Q: The target is a flavin reductase like domain-containing protein from Methanobacterium.

Target sequence: MKRSRYATPIFIIGTHDEEGNPNAINAILREMSCSDPQHISISIKETTSTHKNILYNEAFTVNIPSQTYIDEIDDLKIECGKHEDKFTSSGLTPVKSELVDAPYVMEFPLALECKLVNATEMGLCTSFTGEILDAKWIESSC

Starting binder: SDYKELLKKALQAFEKIKQGGSPKSKSFAAAYFLIFEFLIVRVAKEHGLDVEKIIEDLKNAGNPEEYIRVIKEFLKEVDEKEKQ

A: All structures and outcomes here are computed predictions, not measurements.

Q: What does p.Lys24Phe do in the binder's second helix?

A: Lys24 rests against target Ile70 and forms a salt bridge with target Asp74. The mutant is level with the start by the score and is not kept. Phenylalanine meets target Ile73, while binder Ser22 hydrogen-bonds to target Asp74, which may offset the lost charge pair.

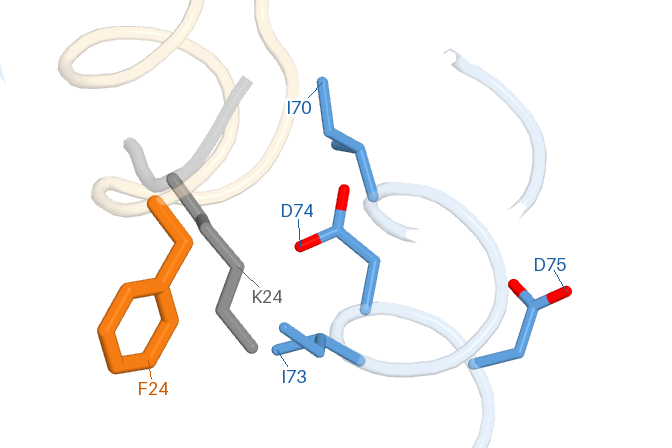
The p.Lys24Phe site, with the old side chain gray, the new one orange, and target Ile70, Ile73, Asp74 and Asp75 blue. In every panel, a dashed line is a polar contact in that particular model; a bond that most other predictions lack is treated as absent in the text.

Q: And p.Phe33Leu, in the same helix?

A: Phe33 touches target Met1, Arg3 and Tyr6. Predicted binding is about the same, so the start remains the running best. Leucine retains only Tyr6, suggesting that the ring's other contacts add little.

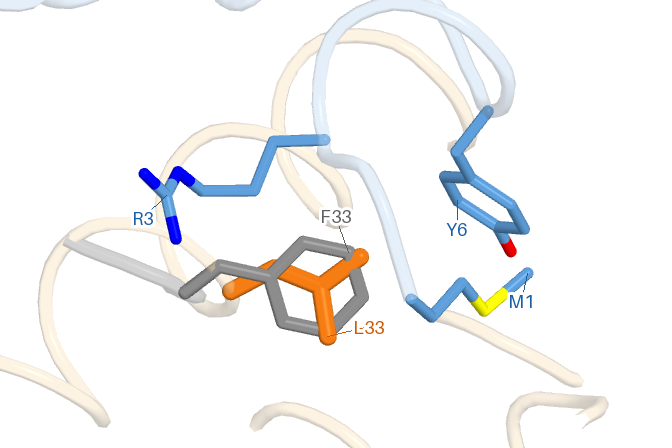
Substitution p.Phe33Leu beside target Met1, Arg3 and Tyr6.

Q: What about its neighbour, with p.Leu34Val?

A: Leu34 lies against target Leu29 and Met32. The mutant is a better predicted binder and becomes the running best. Valine keeps Met32 and trades Leu29 for target Pro9 and Phe11. A shorter side chain probably fits this hydrophobic patch more comfortably.

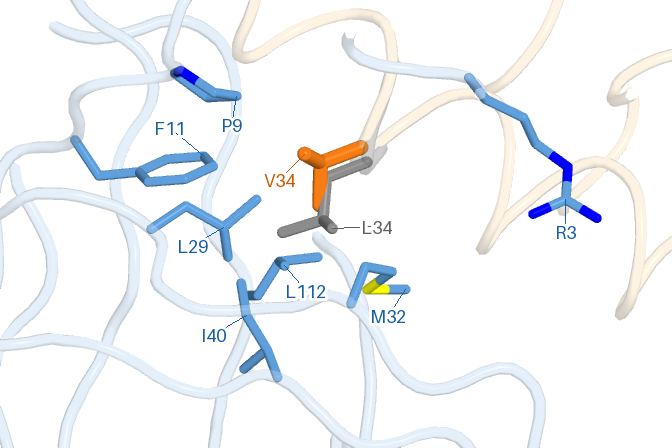
Substitution p.Leu34Val among target Pro9, Phe11, Leu29 and Met32.

Q: How does p.Lys45Gln fare, farther along helix 2?

A: Lys45 makes a salt bridge with target Asp36. The score hardly moves, and lysine stays. Neutral glutamine only grazes the aspartate, so that charge pair seems dispensable.

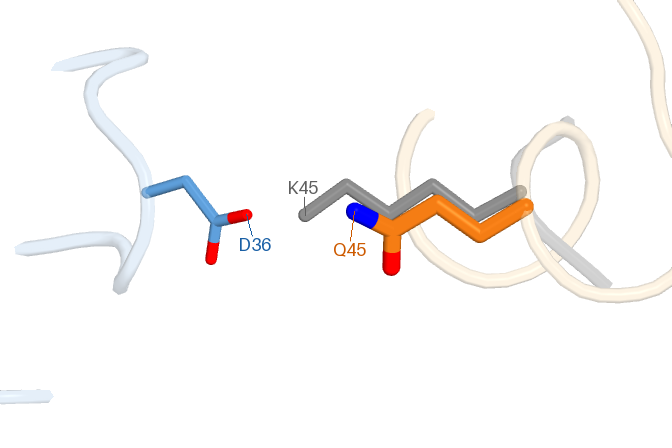
Substitution p.Lys45Gln with target Asp36.

Q: What happens with p.Phe38Trp?

A: Phe38, in helix 2, contacts target Gln38, Ile132, Asp134 and Ala135. The mutant is a comparable predicted binder and is set aside. Tryptophan touches the same residues, and binder Arg42 loses its hydrogen bond to the target Ile132 backbone. The larger ring apparently offers no net gain.

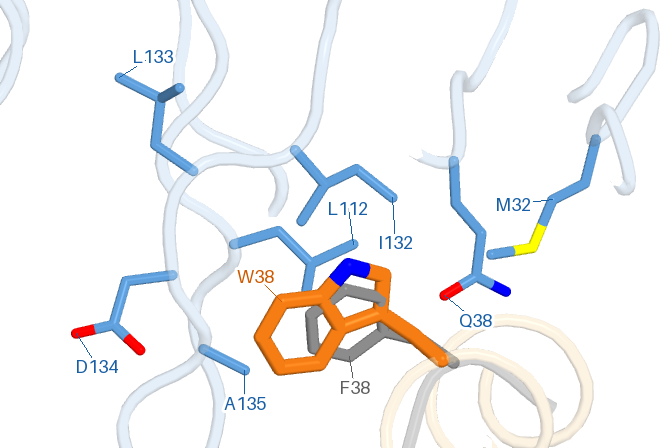
Substitution p.Phe38Trp near target Gln38, Ile132, Asp134 and Ala135.

Q: And p.Leu39Arg, one position along?

A: Leu39 only brushes target Ala135. The substitution is predicted to impair binding severely and is rejected. The binder can no longer be placed reliably, so its new contacts are unknown. A long, charged side chain may be hard to accommodate beside this largely nonpolar surface.

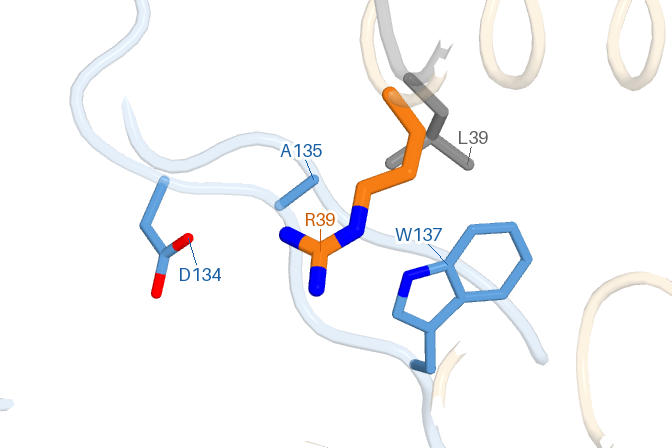
Substitution p.Leu39Arg with target Asp134, Ala135 and Trp137.

Q: What does p.Ser22Leu do in the loop before helix 2?

A: Ser22 has no consistent partner on the target. Predicted binding is essentially unchanged, and serine stays. Leucine finds no partner either, and the contacts gained and lost elsewhere appear to balance.

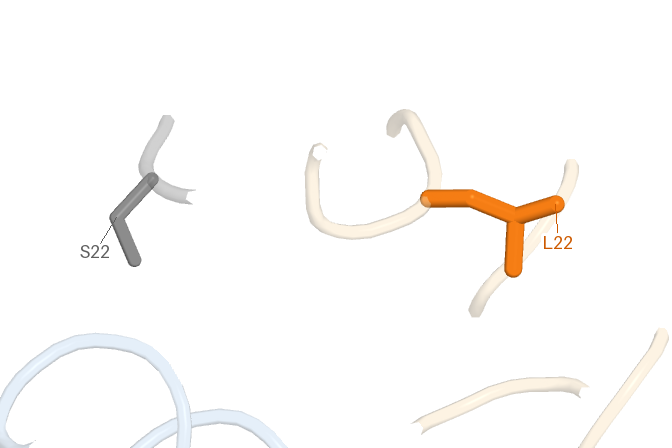
Substitution p.Ser22Leu, with the old binder overlaid on the new pose and no target residue near enough to draw.

Q: Back in helix 2, what about p.Ile35Gln?

A: Ile35 nestles against target Ile64, Leu110 and Leu112. The mutant is far inferior by the score and is discarded. No dependable bound arrangement emerges. The likely cause is burying a polar amide among hydrocarbon side chains that cannot hydrogen-bond to it.

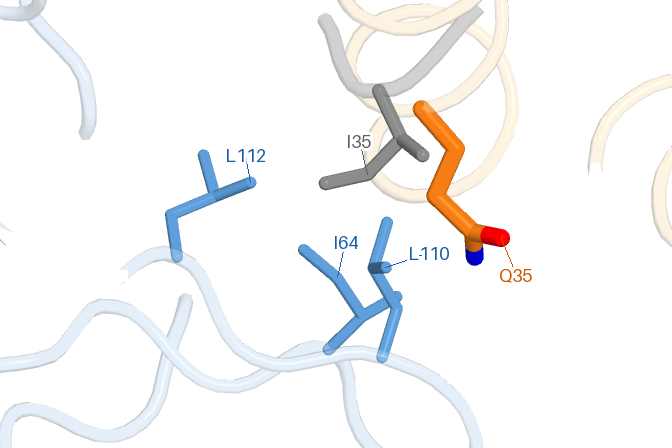
Substitution p.Ile35Gln facing target Ile64, Leu110 and Leu112.

Q: How does p.Ser27Arg turn out, early in that helix?

A: Ser27 hydrogen-bonds to the target Thr8 backbone and touches target Ile10, with which it also shares a backbone hydrogen bond. The substitution is predicted to improve binding and joins Val34 in the running best. Arginine preserves those interactions and also lies against Thr8, while binder Phe28 gains target Ser66 and Gln67. Its length plausibly adds contact surface without sacrificing hydrogen bonding.

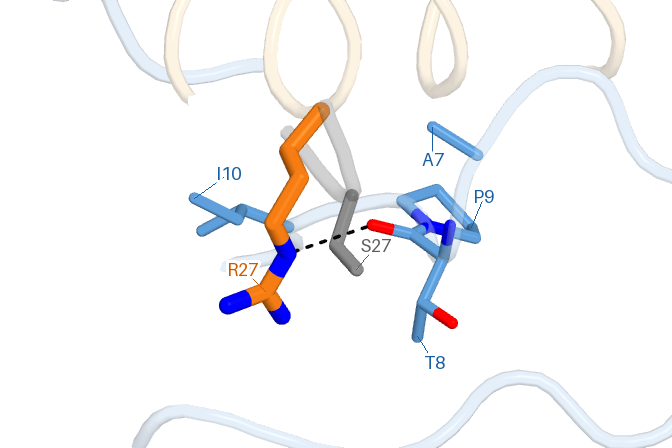
Substitution p.Ser27Arg alongside target Ala7, Thr8, Pro9 and Ile10.

Q: And nearby p.Ser25Ala?

A: Ser25 now hydrogen-bonds to target Gln67. The mutant roughly ties by the score and is not adopted. Alanine loses the bond and scarcely reaches Gln67, so the hydroxyl looks optional.

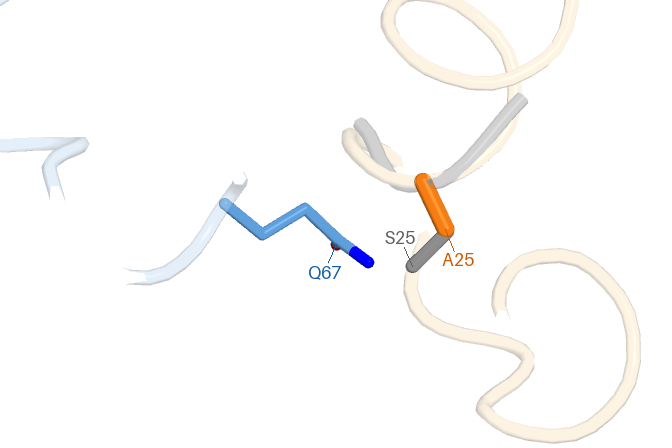
Substitution p.Ser25Ala next to target Gln67.

Q: What follows from p.Arg27Leu?

A: Arg27 lies along target Thr8 and Ile10, hydrogen-bonding to the backbone of each. The mutant is a much poorer predicted binder, so arginine stays. Leucine still touches Ile10, but those hydrogen bonds vanish, as do binder Phe28's contacts with target Ser66 and Gln67. Serine and arginine side chains can both donate hydrogen bonds, which this target loop seems to favor.

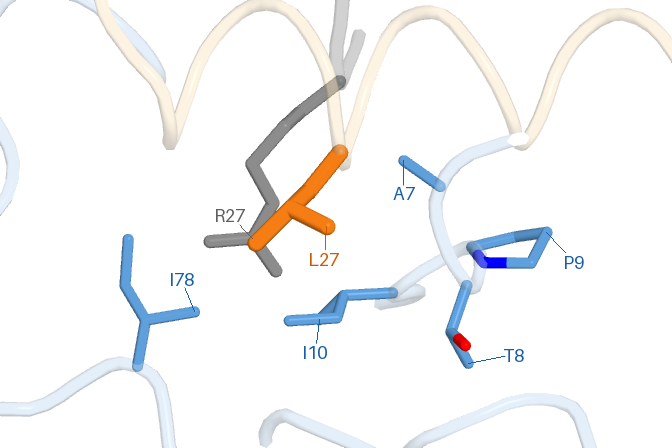
Substitution p.Arg27Leu with target Ala7, Thr8, Pro9, Ile10 and Ile78.

Q: What about p.Phe38Ile?

A: In the running best, Phe38 meets target Gln38, Leu112, Ile132, Asp134 and Ala135. The mutant is superior by the score and is carried forward. Isoleucine contacts target Met32, Leu112 and Ile132, and its backbone hydrogen-bonds to target Gln38. Binder Arg42 also bonds to that glutamine, and binder Ser1 to target Asp134 and the Ala135 backbone. A compact, branched side chain may let the helix settle better than either aromatic ring does.

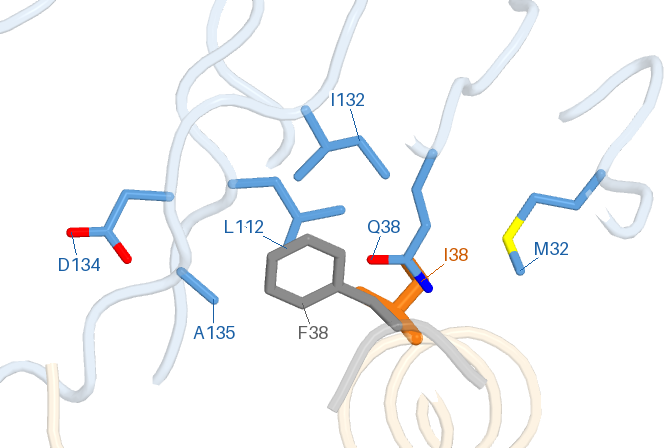
Substitution p.Phe38Ile among target Met32, Gln38, Leu112 and Ile132.

Q: How does p.Val34Ser compare?

A: Val34 now touches target Arg3, Phe11, Leu29 and Met32. Predicted binding is similar, and valine is retained. Serine keeps Phe11 and hydrogen-bonds to Arg3. With valine ahead of leucine and serine matching valine, small size may matter more here than hydrophobicity.

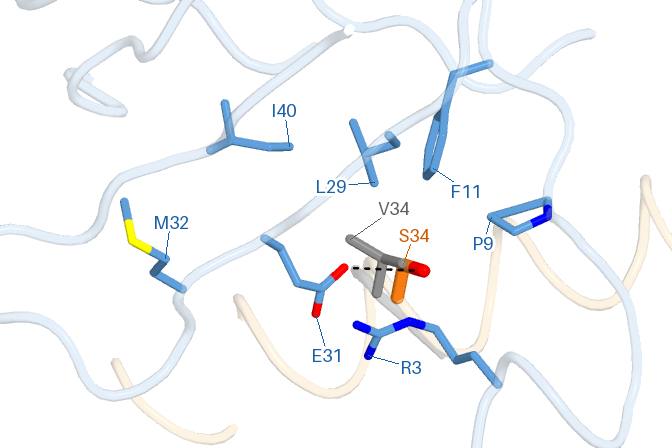
Substitution p.Val34Ser near target Arg3, Phe11, Leu29 and Met32.

Q: And p.Leu39Phe?

A: Leu39 still makes only glancing contact with target Ala135. The mutant is about equal by the score, leaving the running best unchanged. Phenylalanine reaches target Leu110 and Ala135, while binder Ile38 loses target Leu112. Since a bulky ring is tolerated, arginine's difficulty here probably comes from charge more than size.

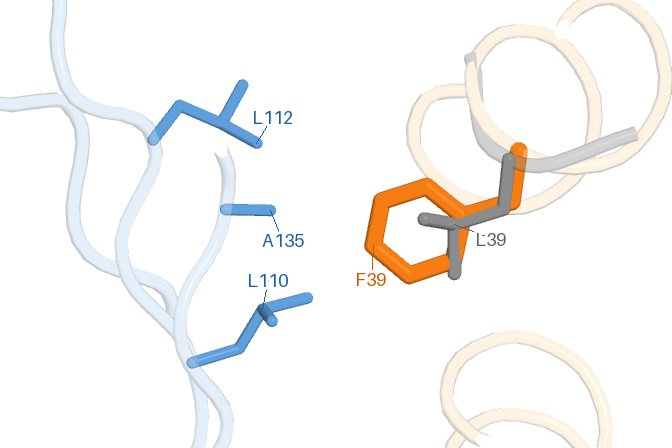
Substitution p.Leu39Phe beside target Leu110, Leu112 and Ala135.

Q: What does p.Pro64Lys do in helix 4?

A: Pro64 sits against target Met1 and Tyr6. The mutant is an equivalent predicted binder and is not kept. Lysine makes no lasting target contact, suggesting that the proline's contacts contribute little.

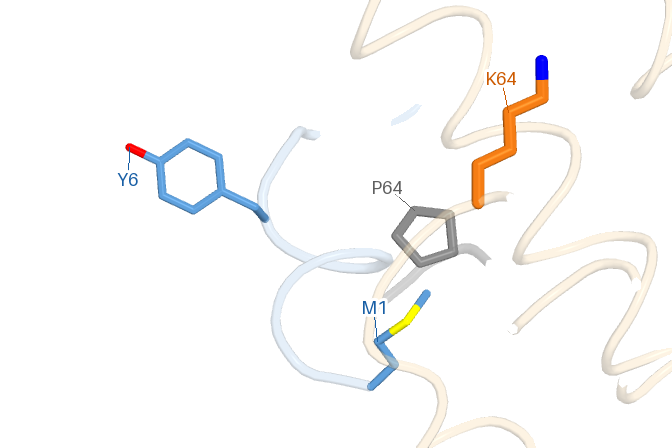
Substitution p.Pro64Lys with target Met1 and Tyr6.

Q: And p.Asn63Ile, in the preceding loop?

A: Asn63 just skims target Met1. The substitution is predicted to impair binding greatly and is dropped. Isoleucine has no stable target partner, and distant contacts shift, with binder Lys26 losing target Tyr6, for example. The contacts do not explain so large an effect; asparagine may support a loop shape that isoleucine disfavors.

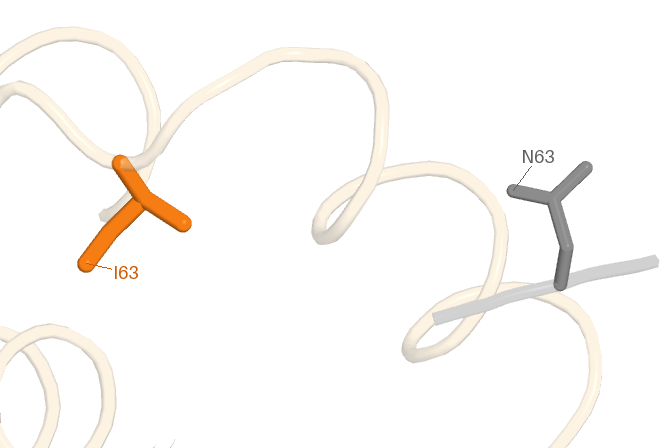
Substitution p.Asn63Ile, with the old binder superimposed on the new pose and no target residue within drawing range.

Q: Which design is best overall?

A: It is p.Ser27Arg+p.Leu34Val+p.Phe38Ile, a far better predicted binder than the start, with a confidently modelled interface.

Final binder: SDYKELLKKALQAFEKIKQGGSPKSKRFAAAYFVIFEILIVRVAKEHGLDVEKIIEDLKNAGNPEEYIRVIKEFLKEVDEKEKQ

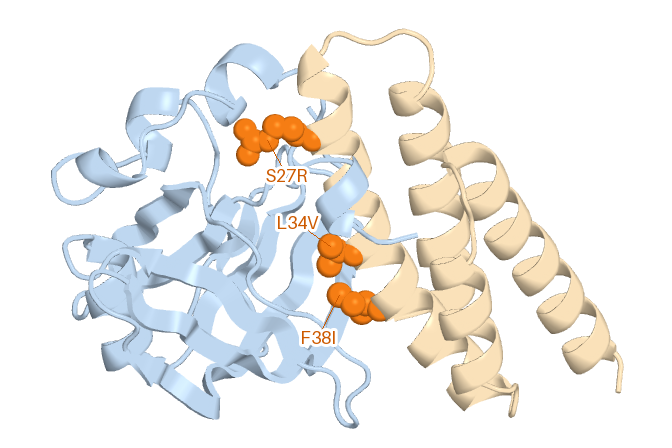
The whole final complex, with the target pale blue, the binder pale orange and the side chains that differ from the start as orange spheres.

Q: What does this target want from a binder?

A: The predictions favor an interface carried by helix 2, with a closely fitted hydrophobic centre. Binder position 35 suits a nonpolar side chain against target Ile64, Leu110 and Leu112. Position 34 favors something small, valine or serine, beside target Phe11, and position 38 favors isoleucine over large rings near target Met32 and Ile132. Position 27 favors a hydrogen-bond donor for the target Thr8 backbone, with arginine the best of those tried. Binder Phe28, Ala30 and Ala31 add nonpolar contacts and binder Glu37 pairs with target Arg3, though no substitution tests them.

Binder positions 22, 24, 25, 33, 45 and 64 tolerate the substitutions tried without benefiting. The predictions argue against glutamine at 35, leucine at 27, arginine at 39 and isoleucine at 63, even though the original residues at 39 and 63 hardly touch the target.